Side-chain swaps in a minibinder against a restriction endonuclease

The binder covers a largely helical surface of a restriction endonuclease, formed by a short central helix, a long helix near the C terminus and the tail that follows. Aromatic and aliphatic side chains lie here among many charged ones, notably lysines.

Target sequence: MPFLCHTIRVKGTDMYPKKLQEVLAFLNSIQIDIAEGHEDGRVNSITDEDTLIDLLIEEFGADNIIKPPPRCWWDVKIFGYFFNIKSSGYDAADNFSSKSAILWALTSLSEKDVVIKGRDQWKQFQDRLKDAKDTDNNRDYYILSINKNTNEVHLSSLKTLNRITSNGNNLPFQINWKHNITTVNRTHRQAYDFLVQCYKESVSKKLSQHDDYESL

Starting binder, 68 residues: MSALARRLLRRRRRLRRRLRRVIRHMDSGDYDDDDIDELFRLFDEWDDNRSKIRRYRRRRRRRRRRRR

Predicted structure:
Amino acid sequence: MPFLCHTIRVKGTDMYPKKLQEVLAFLNSIQIDIAEGHEDGRVNSITDEDTLIDLLIEEFGADNIIKPPPRCWWDVKIFGYFFNIKSSGYDAADNFSSKSAILWALTSLSEKDVVIKGRDQWKQFQDRLKDAKDTDNNRDYYILSINKNTNEVHLSSLKTLNRITSNGNNLPFQINWKHNITTVNRTHRQAYDFLVQCYKESVSKKLSQHDDYESL
Amino acid sequence: MSALARRLLRRRRRLRRRLRRVIRHMDSGDYDDDDIDELFRLFDEWDDNRSKIRRYRRRRRRRRRRRR
Repeated sequence: MPFLCHTIRVKGTDMYPKKLQEVLAFLNSIQIDIAEGHEDGRVNSITDEDTLIDLLIEEFGADNIIKPPPRCWWDVKIFGYFFNIKSSGYDAADNFSSKSAILWALTSLSEKDVVIKGRDQWKQFQDRLKDAKDTDNNRDYYILSINKNTNEVHLSSLKTLNRITSNGNNLPFQINWKHNITTVNRTHRQAYDFLVQCYKESVSKKLSQHDDYESL
Repeated sequence: MSALARRLLRRRRRLRRRLRRVIRHMDSGDYDDDDIDELFRLFDEWDDNRSKIRRYRRRRRRRRRRRR
């Protein structure tokens, strides 16, 4: 059947690299097998990060699925792309505070140069982020989120998140995964502007908090 | 109240006013990259001042516990 393949596409992930679409399809095939009781009992859930990474290594090979060194800013490298892995009930927001991941996605800095060390980490982050507005790259920082209740796996990235909120504390991004199943295709500049807007909202909330006026 | 405490509170008030001004301007939608740089700079100064206030509060609480 040589003429059928172009009309059968998996929608919702077309904006991501094809290899990552294959990874997502694989993980969701395992999720279906777990739900129907077809797994050999050794894998009852893919919500454990180490179990998920081991499954990926078995399917795609250790040359393509790279575990990080200790204390690394990324959880796994998949076909050369950097990932965070998040298991969640999808019922509350998670904090996302990785300055290095944001620098990787938004700058042209090397893998080593996105690492922030020592004192004044916010100043280091802000100084490096200043050049992001003049950068135009295809880099991103990807996220595999897993619903603990359903074992469904979703693919997103810093540049494609639909909704980021803040509680006003030290510029933490808060992400509720139920709001990020559908994602937004953005240019680099649109992604930068979106994250600046989230930062501005975080600052605005922090300035409104009454405890900042406590007497000394 | 010490001179240090007064200085920290005046700087906090000044930084809050400047931050609100930049945010209000950016909310209008007619802002540029210089406004973004100003927002980052002012918040860094705000966070630095906040850290100094927290250290001052910790030192004051320890001194009060020892002496009373």

The binder forms two helices joined by a loop. Each mutant carries a pair of binder swaps and is compared with the parent sequence, the best design up to that point. All structures and changes in binding described here come from computation, and none has been measured.

1. The mutant p.Arg16Ile with p.Phe43Tyr is predicted to be neutral, and the parent sequence stays. In the first helix, Ile16 grazes target Leu207 as arginine does, and also brushes target Asp211. In the second, Tyr43 keeps the phenylalanine's contacts with target Val203 and Lys206 and adds Tyr199. The aromatic ring is retained, and there appears to be room for a hydroxyl.

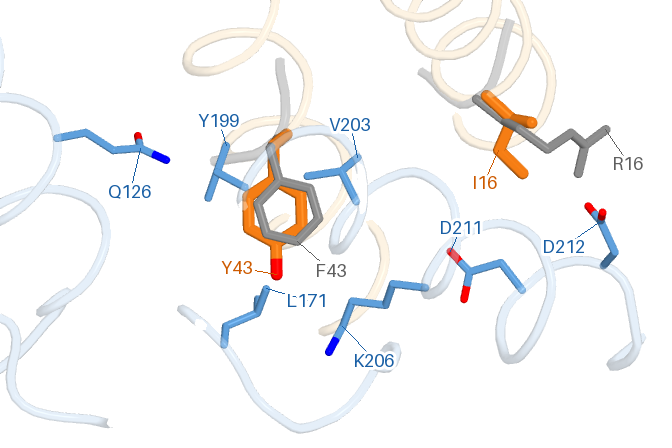
Swaps p.Phe43Tyr and p.Arg16Ile near target Tyr199, Val203, Lys206 and Asp211, with old side chains in gray, new ones in orange and target residues in blue. Dashes in these pictures mark polar contacts in a single prediction; the text follows the consensus of the predictions, so the two can differ.

2. Combining p.Arg16Tyr and p.Asp27Thr sharply decreases predicted affinity, so neither is kept. No reliable binding mode emerges. In the parent sequence, Arg16 only skims target Leu207, while Asp27, also in the first helix, forms a salt bridge with target Lys200. A rigid ring at 16 or a β-branched residue at 27 might fit poorly, but the two cannot be separated.

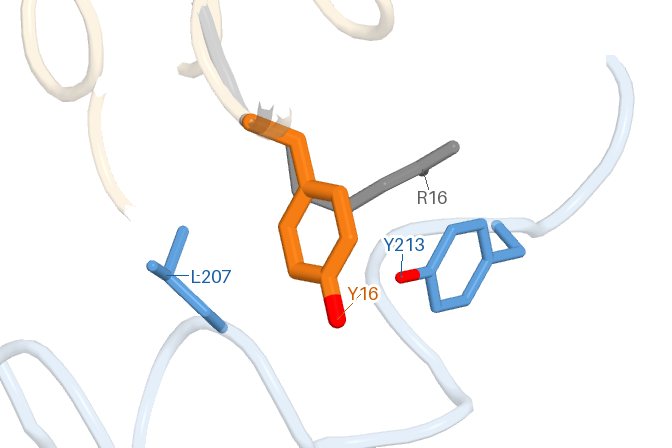
Swap p.Arg16Tyr, overlaid on the parent's pose, with target Leu207 and Tyr213.

3. With p.Asp27Glu and p.Leu39Ile, the binder is predicted to bind far worse, and both are dropped. The complex cannot be modelled with confidence. Glutamate preserves the charge that pairs with target Lys200 but extends it, while isoleucine reshapes a second-helix side chain resting against target Tyr199 and Lys200. Both swaps are conservative, which suggests that geometry matters around this lysine.

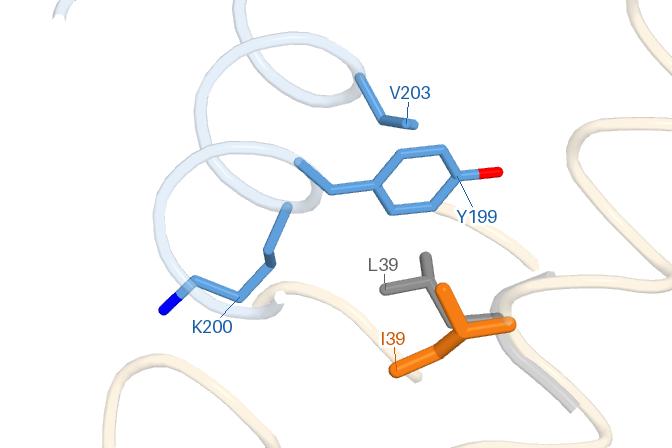
Swap p.Leu39Ile, overlaid on the parent's pose, with target Tyr199, Lys200 and Val203.

4. The pair p.Ala5Gln and p.Asp37Glu underperforms in silico and is discarded. Ala5 lies against the target's terminal Leu216, which the larger, polar glutamine hardly reaches, and binder Tyr56 loses that leucine too. In the second helix, Asp37 forms a salt bridge with target Lys133, whereas Glu37 merely brushes target Lys130. A new bridge from binder Arg16 to target Asp211 apparently fails to compensate.

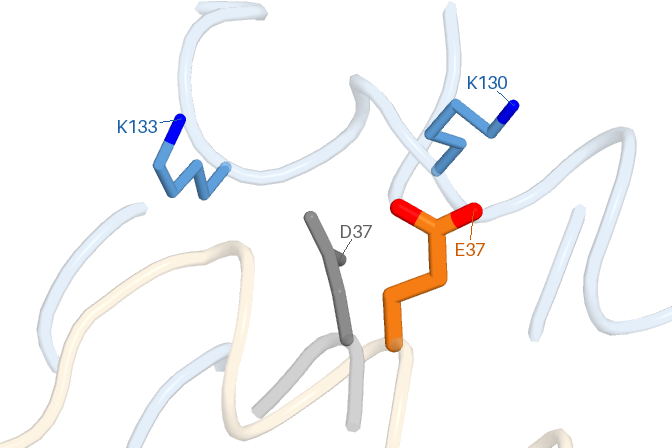
Swap p.Asp37Glu with target Lys130 and Lys133.

5. Together, p.Leu19His and p.Arg60Glu are predicted to be strongly deleterious, and the parent sequence stands. The mutant has no dependable placement. Histidine puts a polar ring where Leu19 makes a hydrophobic contact with target Leu207. Glutamate replaces a second-helix arginine that hydrogen-bonds to the backbone of target Leu216, and it cannot serve as the same donor. Either change could be responsible.

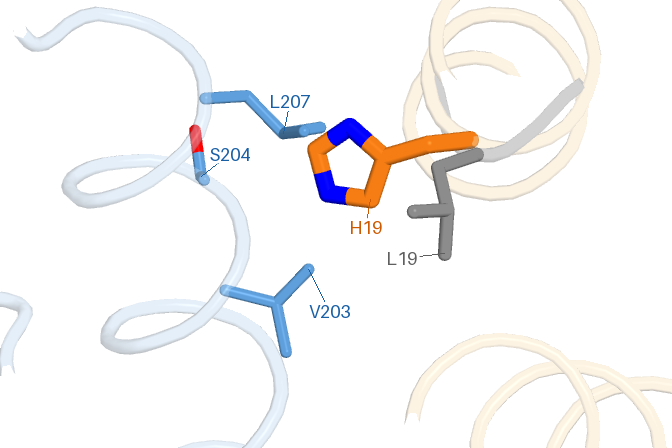
Swap p.Leu19His, overlaid on the parent's pose, with target Val203, Ser204 and Leu207.

6. The mutant p.Asp27Ser with p.Asp47Leu outperforms the parent sequence in silico and takes its place. Ser27 trades the salt bridge with target Lys200 for a hydrogen bond. Asp47, in the second helix, has no persistent partner, whereas Leu47 lightly touches target Trp122 and Lys123. Binder Phe40 also gains a backbone hydrogen bond to target Gln126. Leucine plausibly suits the tryptophan ring and lysine stem, although neither swap can be credited alone. Charge at 27 seems dispensable, so its loss is an unlikely explanation for mutant 2.

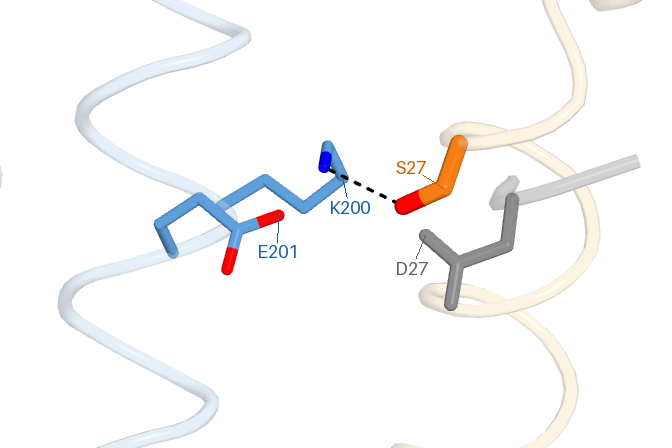
Swap p.Asp27Ser with target Lys200 and Glu201.

7. Predicted affinity falls steeply with p.Phe40Tyr and p.Asp48Lys, which are not retained. No trustworthy complex is obtained. In the second helix, Phe40 nestles among target Gln126, Leu129, Lys130 and Tyr199, where an added hydroxyl may be hard to accommodate. Asp48 has no lasting target contact, but reversing its charge makes an arginine-rich binder still more positive opposite a lysine-rich surface.

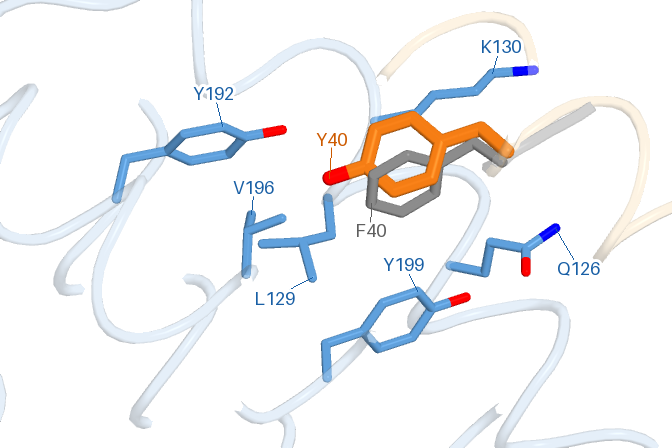
Swap p.Phe40Tyr, overlaid on the parent's pose, with target Gln126, Leu129, Lys130 and Tyr199.

8. Introducing p.Phe40His and p.Tyr56Phe is predicted to diminish binding greatly, leaving the parent sequence in place. The mutant's position on the target is uncertain. Histidine offers a smaller, more polar ring to the site around target Leu129 and Tyr199, while Phe56 retains the ring that meets target Leu216 in the parent sequence. Position 40 is the likelier cause, though it is not tested alone.

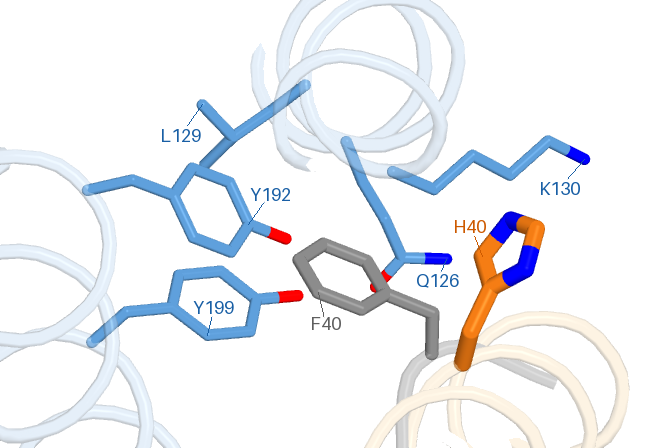
Swap p.Phe40His, overlaid on the parent's pose, with target Gln126, Leu129, Lys130 and Tyr199.

9. For p.Leu9Val with p.Arg57Ala, predicted affinity is essentially unchanged, and the swaps are not adopted. Val9 still meets target Leu216. Ala57 gives up arginine's salt bridge and backbone hydrogen bond with target Glu214 and its contact with Leu216, and instead lies against target Tyr213, as binder Ile53 now does. Binder Ala5, Arg12 and Trp46 lose contacts with the tail. This end of the target appears able to exchange partners at little net cost.

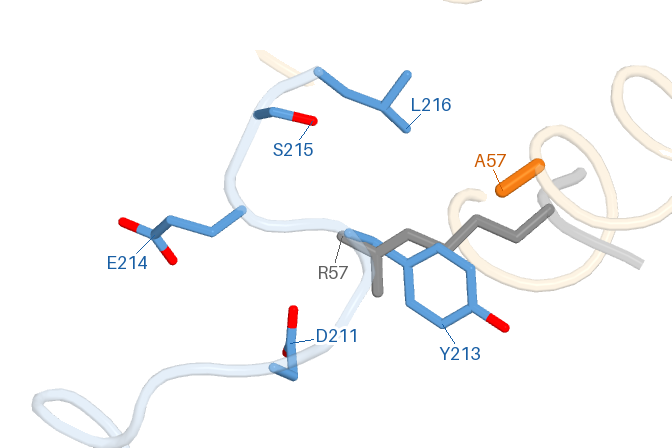
Swap p.Arg57Ala with target Tyr213, Glu214 and Leu216.

10. The mutant bearing p.Asp44Ala and p.Trp46Tyr is predicted to bind worse and is set aside. Both swaps are in the second helix. Ala44 escapes the nearby like charge of target Asp127 but forfeits a salt bridge with target Lys123, and only grazes Gln126. The smaller Tyr46 keeps target Leu207 but loses Asp212. Hydrogen bonds from binder Arg12 and Phe40 also vanish, and together these losses probably outweigh closer contact between binder Arg16 and target Leu207.

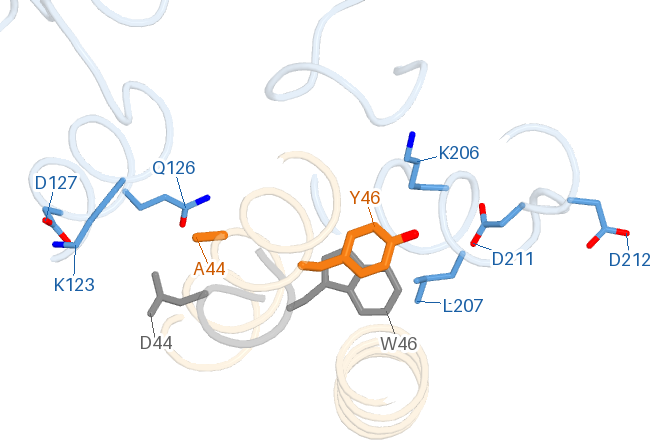
Swaps p.Trp46Tyr and p.Asp44Ala with target Lys123, Gln126, Asp127, Leu207 and Asp212.

11. A large decrease in predicted affinity follows p.Met26Leu and p.Ile53Val, so the parent sequence remains. No convincing bound arrangement is found. Met26, in the first helix, leans on target Lys200, and Ile53, in the second, on target Leu216. Both replacements stay hydrophobic but are shorter, so lost reach is conceivable, although the contacts do not explain so large an effect.

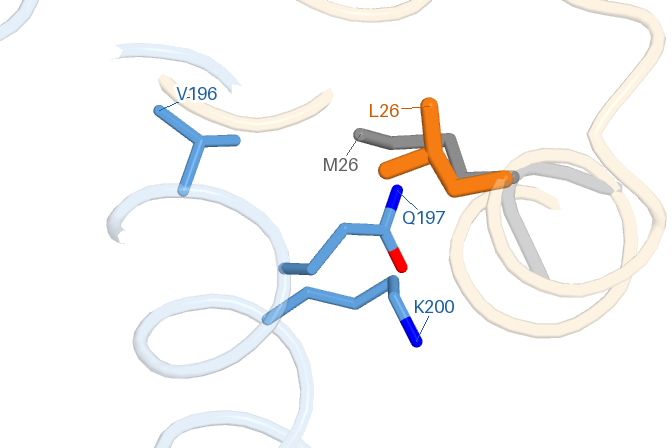
Swap p.Met26Leu, overlaid on the parent's pose, with target Val196, Gln197 and Lys200.

12. The combination of p.Asp44Glu and p.Leu47Phe underperforms severely in silico and is not carried forward. Its binding mode is unresolved. Glutamate lengthens an acid poised between target Lys123, which attracts it, and target Asp127, which repels it. One turn away, phenylalanine enlarges the residue beside target Trp122 and Lys123. The extra bulk may crowd this patch.

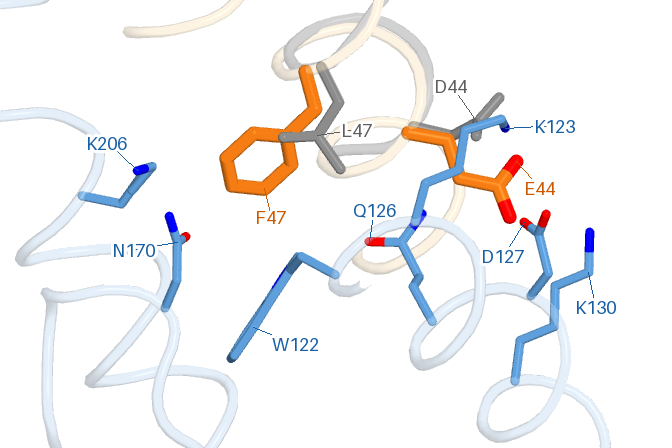
Swaps p.Asp44Glu and p.Leu47Phe, overlaid on the parent's pose, with target Trp122, Lys123 and Asp127.

13. Swapping in p.Phe40Gln and p.Phe43Val is predicted to be highly deleterious, and neither is kept. The binder cannot be placed reliably. Glutamine removes the ring facing target Leu129 and Tyr199, and valine the ring contacting target Trp122, Val203 and Lys206. This probably strips much of the hydrophobic centre from the interface.

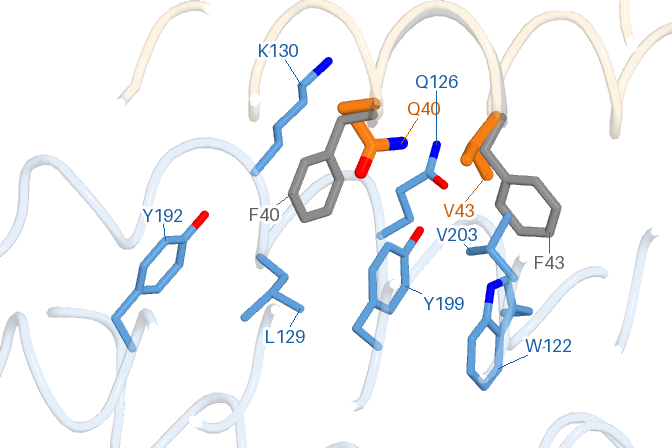
Swaps p.Phe40Gln and p.Phe43Val, overlaid on the parent's pose, with target Trp122, Leu129, Tyr199 and Val203.

14. With p.Leu8Ile and p.Ile36Tyr, predicted binding is much worse, and the parent sequence is retained. The modelled complex is too uncertain to supply new contacts. In the parent sequence, Leu8 of the first helix touches target Leu216, and Ile36 of the second rests on target Tyr192. Tyrosine may be too large there, or β-branching at 8 may unsettle the helix.

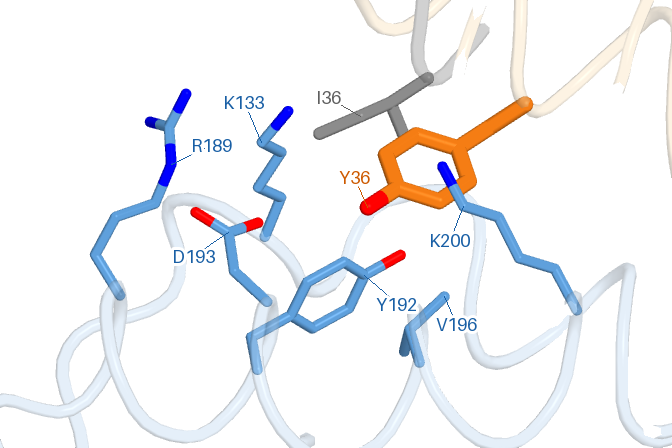
Swap p.Ile36Tyr with target Lys133, Arg189, Tyr192 and Val196.

15. The swaps p.Ile36Leu and p.Phe43His are predicted to diminish binding drastically and are dropped. They yield no credible pose. Leucine alters the branching beside target Tyr192, and histidine brings polarity to the patch at target Trp122 and Val203. A need for a large six-membered ring at 43 would fit the tyrosine, valine and histidine results, but position 36 may also contribute.

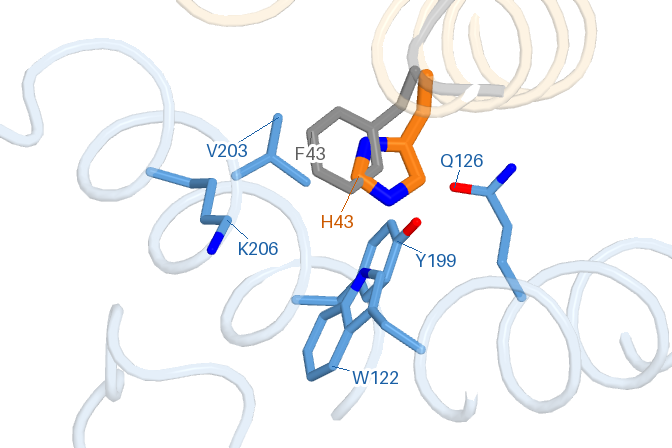
Swap p.Phe43His, overlaid on the parent's pose, with target Trp122, Tyr199, Val203 and Lys206.

16. Pairing p.Tyr31Thr with p.Ile53Tyr greatly decreases predicted affinity, so the parent sequence holds. Tyr31, in the binder's loop, lies against target Gln197 and hydrogen-bonds to it, while the shorter threonine scarcely reaches it. Tyr53 meets target Tyr213 instead of Leu216. The binder shifts: its Arg12 gains target Tyr213, but its Ala5 and Tyr56 lose target Leu216 and its Phe43 loses target Lys206. Either swap could drive the displacement.

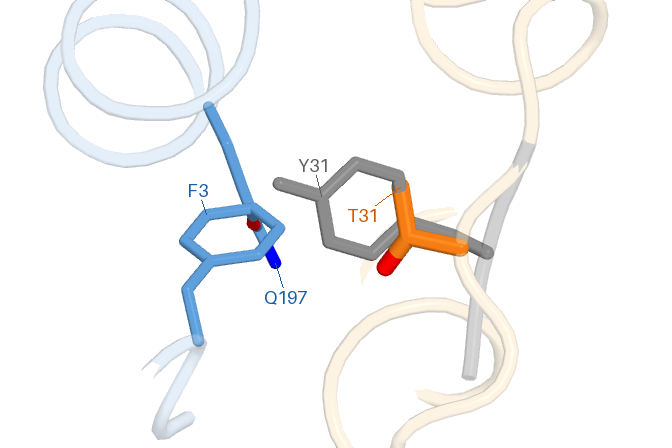
Swap p.Tyr31Thr, with the parent binder overlaid on the mutant's pose, beside target Phe3 and Gln197.

17. The mutant p.Arg16Thr with p.Arg61Ala is predicted to boost binding and becomes the parent sequence. Arg16 hydrogen-bonds to the backbone of target Leu207 and contacts Tyr213, whereas Thr16 sits directly against Leu207. Neither residue at 61, in the second helix, holds a target contact. Binder Arg20 gains a salt bridge with target Asp211, and binder Trp46 and Arg50 engage target His210, while contacts with target Asp212 and that of binder Ala5 with target Leu216 disappear. The tail may settle better, or reduced positive charge may help. Since the mutant with isoleucine at 16 shows no gain, shortening that residue may not suffice.

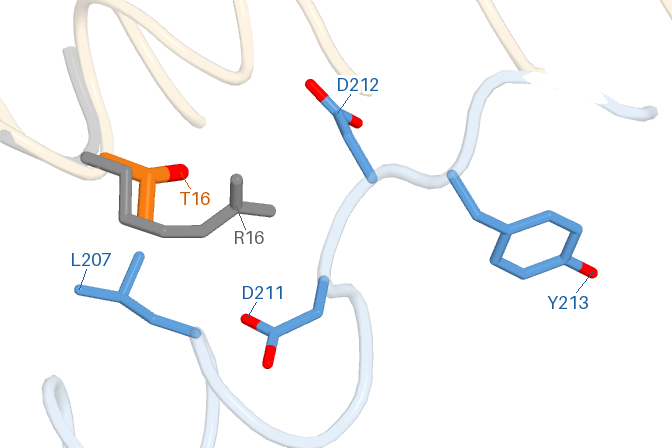
Swap p.Arg16Thr with target Leu207, Asp211, Asp212 and Tyr213.

The best design overall is mutant 17, carrying p.Arg16Thr, p.Asp27Ser, p.Asp47Leu and p.Arg61Ala. It is predicted to bind far better than the starting binder, with a confidently modelled interface.

Final sequence: MSALARRLLRRRRRLTRRLRRVIRHMSSGDYDDDDIDELFRLFDEWLDNRSKIRRYRRRRARRRRRRR

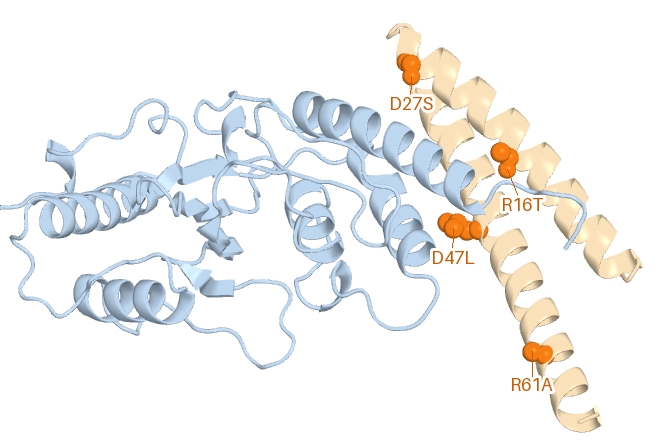
The final complex, with the target in pale blue, the binder in pale orange and side chains that differ from the start as orange spheres.

The predictions favor an aromatic centre, with the caveat that swaps always come in pairs. Binder position 40 does best as phenylalanine against target Leu129 and Tyr199, and position 43 as phenylalanine or tyrosine against target Val203 and Lys206. Around them, the preferred design covers target Leu207 with Thr16, Leu19 and Trp46, target Trp122 with Leu47, target Val196 with Ile36, and target Lys200 with Ile23, Met26 and Leu39.

At the rim, the predictions favor short acids at binder positions 37 and 44 for target Lys133 and Lys123, a small hydroxyl residue, serine, at 27 for target Lys200 and Glu201, and tyrosine at 31 for target Gln197. Contacts with the tail are more negotiable, and binder arginines at 16, 57 and 61 appear dispensable. The changes to avoid are more polar side chains at 19 or 40, small or histidine side chains at 43, longer acids at 27, 37 or 44, and added bulk at 36, 47 or 53, all of which occur only in mutants predicted to bind worse.